# Side-chain swaps in an antibody Fv designed against a bacterial toxin

An arginine near the target's C-terminus marked one side of the site, beside strands bearing both hydrophobic and acidic residues. The target was the toxin component of a bacterial toxin-antitoxin system. Nothing was measured experimentally: all structures and binding effects were computational predictions.

Target sequence: MKQKYFDWSEEKNNLLKKERNISFEEVLLAISEGHILDILSHPRKERYPGQKIFVIEIEEYAYLVPFIEDKEKIFLKTIIPSRKATKKYIVERRRS

Starting Fv: VH: QITLKESGPTLVKPTQTLTLTCTVSGFDIDFYQIHWIRQPPGKALEWLGVIILSIIRNYNAAFMSRLTITKDNSKNQVVLTMNNMDPVDTATYYCARVSRGRRVFDYWGQGTLVTVSS VL: DIQMTQSPSSLSASVGDRVTITCKASQDISIKLAWYQQKPGKAPKLLIYDASSRHTGVPDRFSGSGYGTDFTFTISSLQPEDIATYFCQQYKNLLRTFGQGTKLEIK

The two are predicted to dock like this:
């Protein structure tokens, strides 16, 4: 029985490391440690049918990670730091 | 309305394999995690594990050598398989849903008692 | 593993009494603690999340407090329908651990 695997563009990963100091490897670690805050449908479903977004907590900050899933893999597209998601899922939750 | 229901055998002999199915309705299993938890009689609840997105199998180390969790999105089912059952594995087995954003178990199945004896 | 020590293991109280149950974590879990109610033969129900926030539909008499390692659950005025087992659960990480539970009975 084969389990699916995570995949991504190594060129994109290198760019994310350089420009945002974040990597897909860090996203995988956060997922495996239970730091998925939410899973969203892509807001532009007509243009991006079937695309979903992880909301991931890394070091008390929230990141949006768009992905596409097929029968064999989950392909991670990018990592977007989000002040809005951090406020909604992390900061506001602590104050309540 | 949101429901989870565990189904499978209630009596298992030592060394046999237990298979339990959690069938859910009222929500899209693609957007939620379903975890397996058990409670031996008179003891604390024990977390068994989860499968995340059909990819990441995260299991309690105490059970990981004999535990498998699989997911069938087309049937809205999450399946627990536990090999080599022993009388100490006698417990009520639950599946439970993790709430979005809060990461707590907001809905639980009724649980099913599995007795392991000769 | 983060161990949860819950006390007392059982208690008996009268209708109208204030009831207090405690949980202690073996390491800092911030506010990542939930309280559940389970009546005999029934599924557990979430009462309190993030140490002090009531889940939707939970009566005001149920409350929680705490941070770090020491947590308290309170029923301000016990009602007959509150007969149940209550347990805490930490969710600081993916591996969840639970207190053994407190069986609450009415005198």
């Amino acid at each position: 029985m084969k389990q699916k695997y995570f995949d991504w563009s190594e060129e994109k990963n290198n760019l994310l490391k350089k420009e945002r100091n974040i990597s897909f490897e860090e996203v995988l670690l956060a997922i495996s440690e239970g730091h998925i805050l939410d899973i969203l449908s892509h807001p532009r479903k007509e243009r991006y049918p079937g695309q979903k977004i992880f909301v991931i907590e890394i070091e008390e900050y929230a990141y949006l990670v768009p992905f596409i899933e097929d029968k064999e893999k989950i392909f991670l597209k990018t990592i977007i730091p989000s002040r809005k998601a951090t406020k909604k899922y992390i900061v506001e939750r602590r104050r309540s | 309305q949101i429901t989870l229901k565990e189904s499978g055998p209630t009596l298992v002999k030592p060394t046999q394999t237990l298979t339990l199915t959690c069938t859910v309705s009222g929500f899209d299993i693609d957007f939620y995690q379903i975890h397996w938890i058990r409670q031996p009689p008179g003891k604390a609840l024990e977390w068994l594990g989860v499968i995340i997105l059909s990819i990441i199998r995260n299991y309690n180390a105490a059970f990981m050598s004999r535990l498998t969790i699989t997911k069938d999105n087309s049937k809205n089912q999450v399946v627990l398989t536990m090999n080599n059952m022993d009388p100490v594995d006698t417990a009520t087995y639950y599946c439970a849903r993790v709430s979005r954003g809060r990461r707590v178990f907001d809905y639980w199945g009724q649980g099913t008692l599995v007795t392991v004896s000769s | 593993d983060i161990q949860m020590t819950q006390s007392p293991s059982s208690l008996s109280a009268s209708v109208g009494d204030r009831v207090t149950i405690t949980c202690k974590a073996s390491q800092d879990i911030s506010i990542k603690l939930a309280w559940y109610q389970q009546k005999p033969g029934k599924a557990p129900k979430l009462l309190i999340y993030d140490a002090s926030s009531r889940h939707t539909g939970v009566p005001d008499r149920f409350s929680g407090s705490g941070y770090g390692t020491d947590f308290t659950f309170t029923i301000s005025s016990l009602q007959p329908e509150d007969i149940a087992t209550y347990f805490c659960q930490q969710y600081k990480n993916l591996l969840r651990t639970f207190g053994q539970g407190t069986k609450l009975e009415i005198k």

Residues were numbered sequentially along each chain. Each mutant was compared with its parent, the best design up to that point.

## Heavy-chain F to V at position 31, L to I at 53, I to Y at 56, N to S at 58

Heavy-chain F31 lay against target I39, L40, S41 and K52. Heavy-chain L53 touched target F54 and I74, I56 touched target F6 and I31, and N58 hydrogen-bonded to the target S32 backbone. The swaps were predicted to leave a much poorer binder. No reliable pose emerged, and no single swap could be blamed.

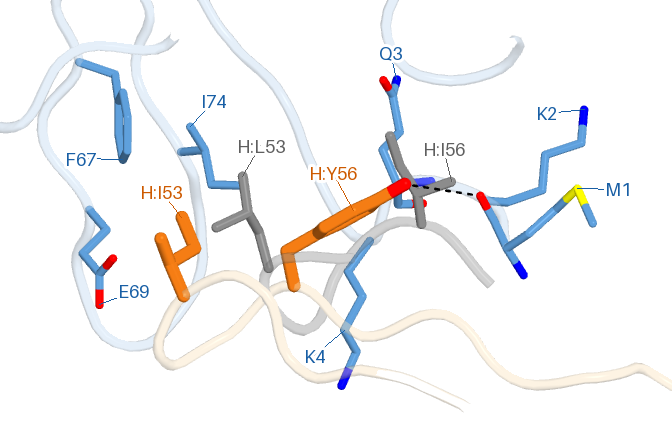
Heavy-chain L to I at 53 and I to Y at 56 (old gray, new orange), with target K4, F67 and I74 (blue). Throughout, dashed lines are the polar contacts of just the one model drawn; only those that persist from model to model count as bonds in the text.

## Heavy-chain I to N at position 55

The isoleucine contacted target K4, F6 and I74, and its backbone hydrogen-bonded to target Q3. Relative to the parent, the modelled mutant probably bound far worse. Its pose was uncertain, perhaps because hydrophobic packing was lost.

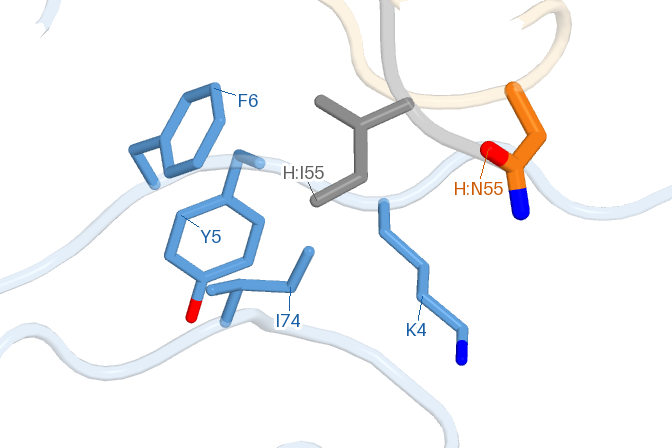
Heavy-chain I to N at 55, with target K4, F6 and I74.

## Heavy-chain I to N at position 55, I to L at 56, R to K at 100

Both isoleucines touched target F6, while the arginine paired with target D38 and hydrogen-bonded to the I39 backbone. Predicted affinity rose, and this mutant became the parent.

The pose shifted. Heavy-chain N55 hydrogen-bonded to the target K71 backbone, L56 kept target F6, and K100 kept the salt bridge. Heavy-chain S54 gained hydrogen bonds to target E69, and L53 reached target I39. The asparagine's effect apparently depended on the accompanying swaps.

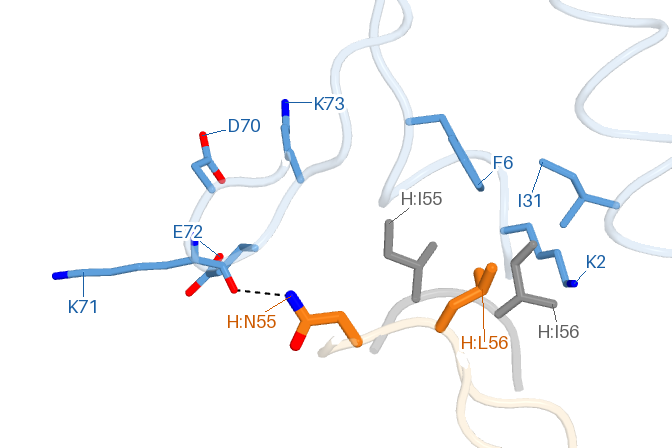
Heavy-chain I to N at 55 and I to L at 56, with target F6 and K71.

## Heavy-chain N to Y at position 55, R to H at 103; light-chain D to Y at 50

Heavy-chain N55 bonded to target K71, and R103 to target G34, H35 and E57. Light-chain D50 paired with target R93. A much poorer binder was predicted, with no dependable pose to explain why.

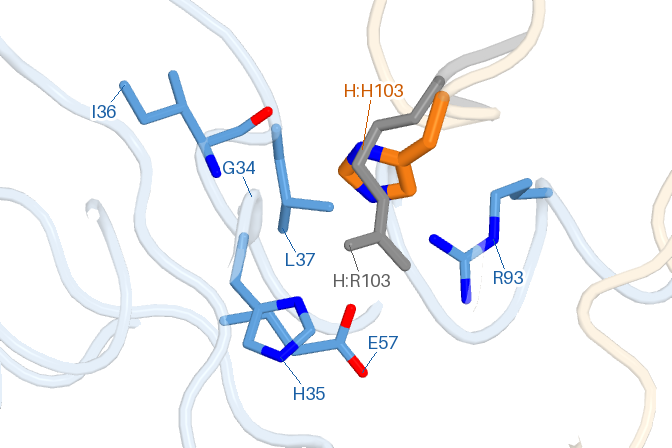
Heavy-chain R to H at 103, overlaid on the parent's pose, with target H35, E57 and R93.

## Heavy-chain K to R at position 100

The lysine formed a salt bridge with target D38. In the model, this reversion probably bound far worse, and its placement was unresolved. Arginine had fitted the starting design, so the shifted pose may have needed the smaller cation.

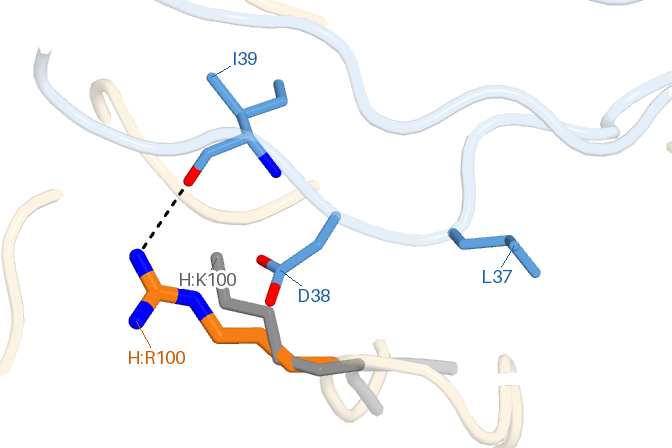
Heavy-chain K to R at 100, with target L37, D38 and I39.

## Light-chain K to R at position 32

The lysine sat near the like charge of target R93. Computed affinity went up, and the swap was kept. Arginine remained near that charge but added a salt bridge to target E57, plausibly through its longer reach.

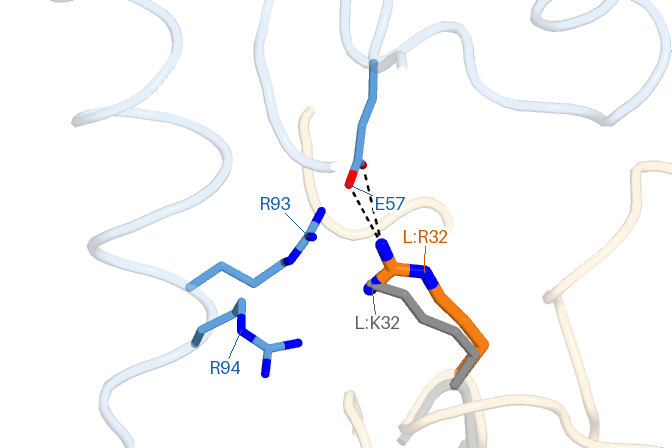
Light-chain K to R at 32, with target E57 and R93.

## Heavy-chain S to P at position 54

The serine hydrogen-bonded to target E69 through both backbone and side chain. Proline was predicted to make a better binder and was carried forward.

It only grazed target E69, and heavy-chain L53 lost target I39, but heavy-chain L56 gained target I31 and F54. A stiffer loop may have favored packing worth more than the hydrogen bonds.

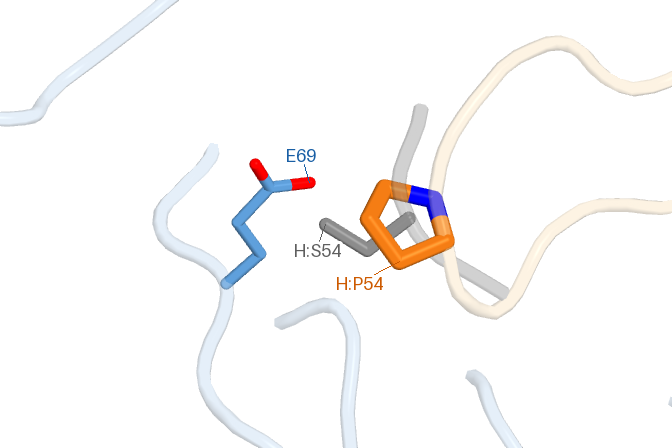
Heavy-chain S to P at 54, with target E69.

## Heavy-chain N to D at position 58, R to L at 103; light-chain D to S at 50

Heavy-chain N58 had no stable contact, while R103 touched target L37 and paired with E57, close to R93. Light-chain D50 paired with target R93. The modelled mutant probably bound about the same and was set aside.

Leucine kept target L37, and heavy-chain Q33 gained a hydrogen bond to the target I36 backbone. That bond and reduced repulsion may have offset the lost salt bridges.

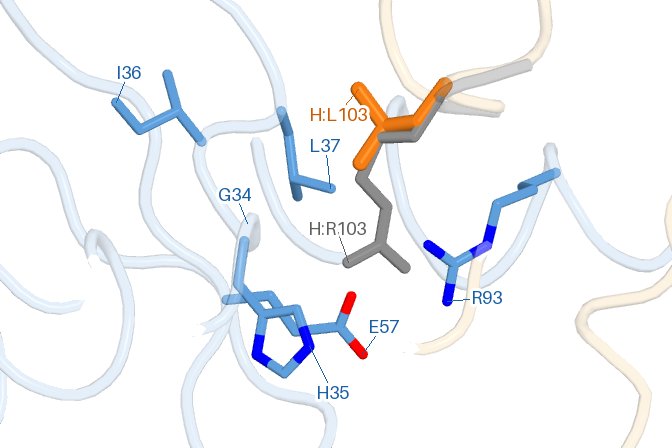
Heavy-chain R to L at 103, with target L37, E57 and R93.

## Heavy-chain N to F at position 58, R to L at 102 and 103; light-chain S to N at 53

Heavy-chain N58 lacked a partner, R102 skimmed target R93 and S96, and R103 engaged target L37 and E57. Light-chain S53 brushed target S96. Predicted affinity increased, and all four swaps entered the parent.

Heavy-chain F58 rested on target I31 and S32, L102 on target R93, and L103 on target I36 and L37. The heavy-chain Q33 bond appeared again, while light-chain N53 scarcely reached target R94. Added hydrophobic contact and less positive charge near target R93 likely acted together.

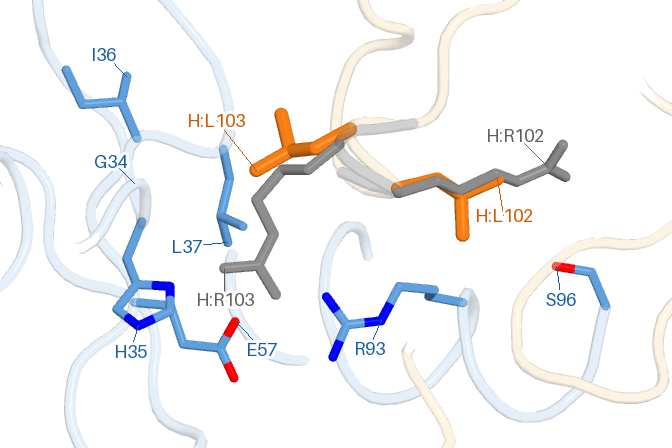
Heavy-chain R to L at 102 and 103, with target I36, L37 and R93.

## Heavy-chain D to E at position 30, V to L at 98; light-chain N to T at 93

Heavy-chain D30 grazed target I39 and K52, V98 had no lasting contact, and light-chain N93 grazed target E33. The swaps were predicted to leave binding essentially unchanged and were dropped. Glutamate paired with target K52 and the heavy-chain L102 backbone bonded to target R93, but lost contacts with target I36 possibly cancelled these gains.

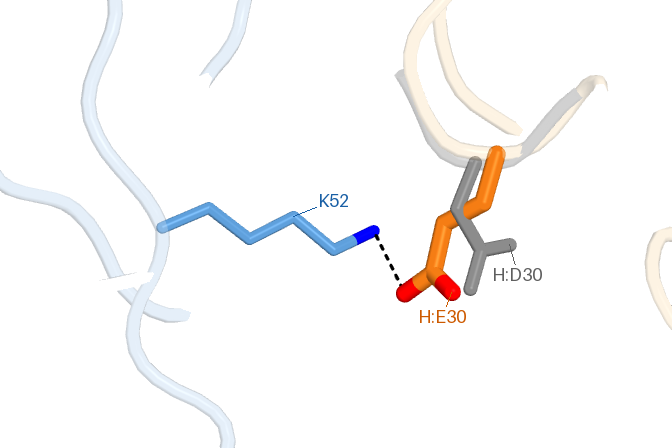
Heavy-chain D to E at 30, with target K52.

## Heavy-chain L to K at position 53

The leucine nestled among target F54, F67, E69 and I74. By prediction, the mutant probably bound worse. Lysine paired with target E69 but lost F54 and approached K52, suggesting that a salt bridge poorly replaced nonpolar packing here.

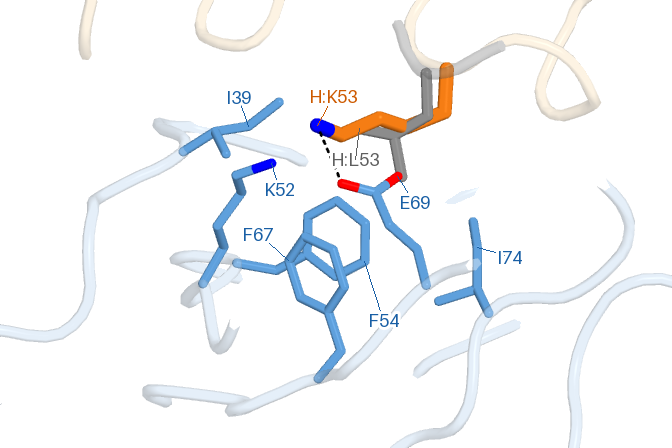
Heavy-chain L to K at 53, with target K52, F54 and E69.

## Heavy-chain P to H at position 54, L to E at 56, G to W at 101; light-chain D to I at 50

Heavy-chain P54 skimmed target E69, L56 covered target F6, I31 and F54, and G101 bonded backbone to backbone with target L37. Light-chain D50 paired with target R93. Computed affinity fell sharply, and no credible pose remained. Placing a charge on the hydrophobic patch was one possible cause.

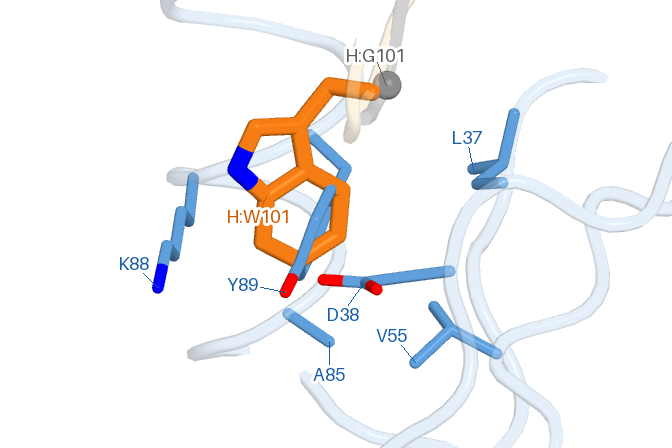
Heavy-chain G to W at 101, overlaid on the parent's pose, with target L37, D38 and Y89.

## Heavy-chain D to E at position 30; light-chain I to Y at 31, Y to K at 91

The aspartate lightly touched target I39 and K52, and neither light-chain residue made steady contact. An equivalent binder was predicted, so the parent stood. Heavy-chain E30 paired with target K52, and light-chain Y31 engaged target R93 and R94. Heavy-chain L103 lost target I36, perhaps offsetting them.

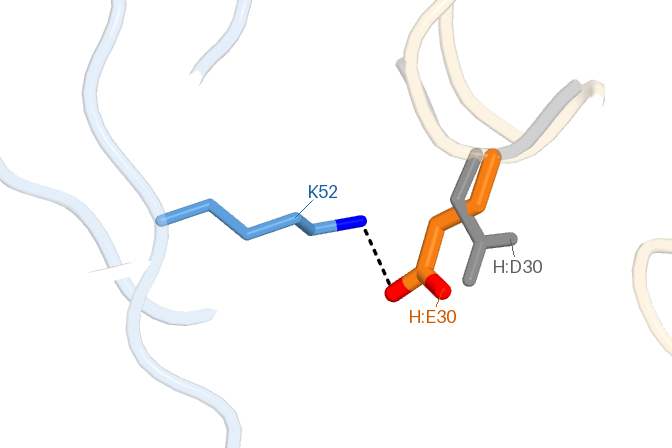
Heavy-chain D to E at 30, with target K52.

## Heavy-chain N to I at position 55, L to I at 56, F to N at 58, L to R at 103

These residues contacted, respectively, target K71, the F6 patch, I31 and S32, and I36 and L37. With the starting residues restored, the modelled Fv probably bound worse. Heavy-chain I55 found new packing and R103 regained target E57, but lost contact with target I31, S32 and I36 may have mattered more.

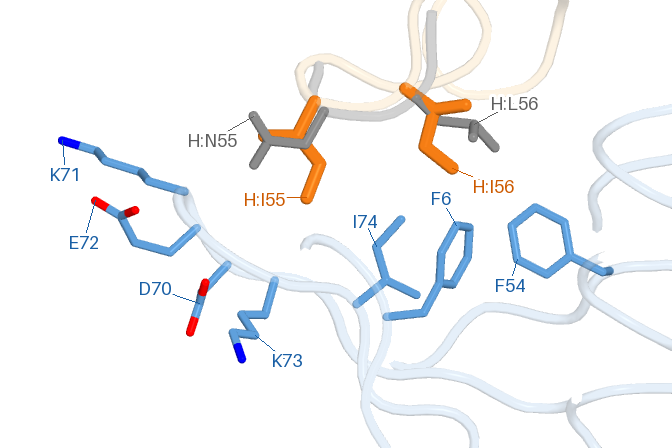
Heavy-chain N to I at 55 and L to I at 56, with target F6, K71 and I74.

## Light-chain I to Y at position 31

The isoleucine had no persistent target contact. Predicted affinity stayed roughly flat, and the swap was not kept. Tyrosine merely brushed target R93, apparently too lightly to matter.

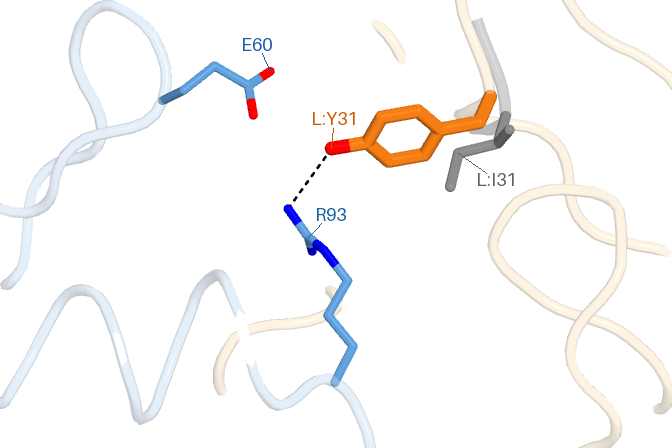
Light-chain I to Y at 31, with target E60 and R93.

## Heavy-chain L to F at position 53, R to H at 57, K to H at 100, G to F at 101

Heavy-chain L53 occupied the patch around target F67, R57 lacked a partner, K100 paired with target D38, and G101 bonded to target L37. The swaps were predicted to leave a far poorer binder.

Both phenylalanines added contacts, and heavy-chain H57 bonded to the target K2 backbone. However, the salt bridge to target D38 became a hydrogen bond and contacts with target I36 disappeared, possibly because added bulk disturbed the fit.

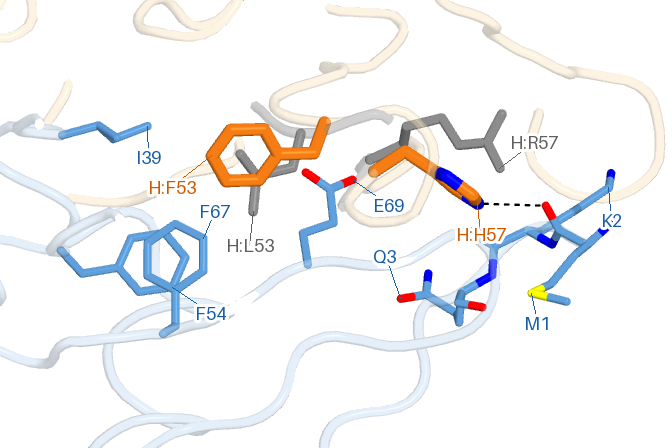
Heavy-chain L to F at 53 and R to H at 57, with target K2, F54 and F67.

## Heavy-chain D to E at position 30

The aspartate scarcely reached target I39 and K52. In the model, this mutant probably bound about as well as the parent, which was retained. Glutamate again paired with target K52, but light-chain salt bridges to target E57 and R93 were lost, perhaps balancing it.

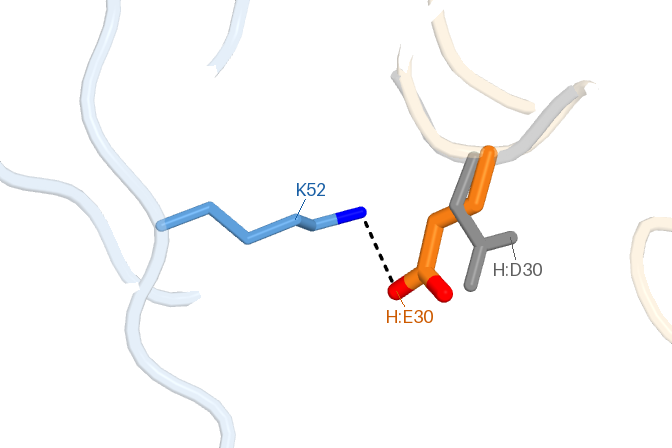
Heavy-chain D to E at 30, with target K52.

## The final design and the target's preferences

The best design carried heavy-chain P54, N55, L56, F58, K100, L102 and L103, with light-chain R32 and N53. It was predicted to bind far better than the start, with a confidently modelled interface.

Final Fv: VH: QITLKESGPTLVKPTQTLTLTCTVSGFDIDFYQIHWIRQPPGKALEWLGVIILPNLRFYNAAFMSRLTITKDNSKNQVVLTMNNMDPVDTATYYCARVSKGLLVFDYWGQGTLVTVSS VL: DIQMTQSPSSLSASVGDRVTITCKASQDISIRLAWYQQKPGKAPKLLIYDASNRHTGVPDRFSGSGYGTDFTFTISSLQPEDIATYFCQQYKNLLRTFGQGTKLEIK

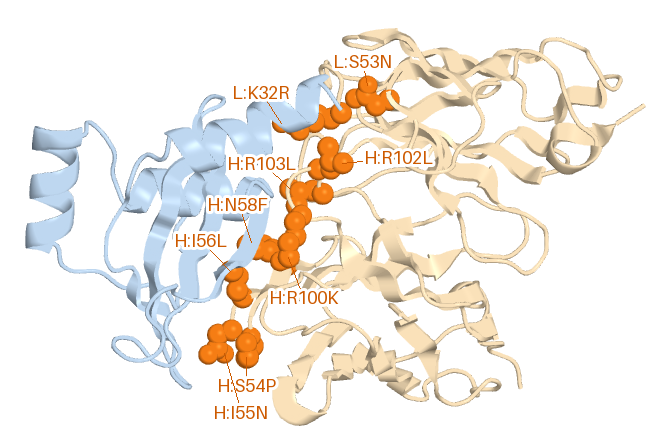
The final complex, with the target pale blue, the binder pale orange and changed side chains as orange spheres.

The predictions favored hydrophobic heavy-chain side chains: F31 against target I39 to S41, L53 and L56 on the aromatic patch, F58 against target I31, and L102 and L103 beside target R93 and L37. Proline suited heavy-chain position 54, whereas N55 was favored only alongside other swaps.

The preferred polar anchors were heavy-chain K100 on target D38, light-chain R32 on target E57, and light-chain D50 on target R93, plus backbone bonds from heavy-chain G101 and light-chain L94 to target L37 and E33. An extra salt bridge to target K52 brought no net gain. The predictions argued against lysine at heavy-chain 53, restoring arginine at 100 and, on evidence from combined swaps only, charge at 56 or bulk at 101.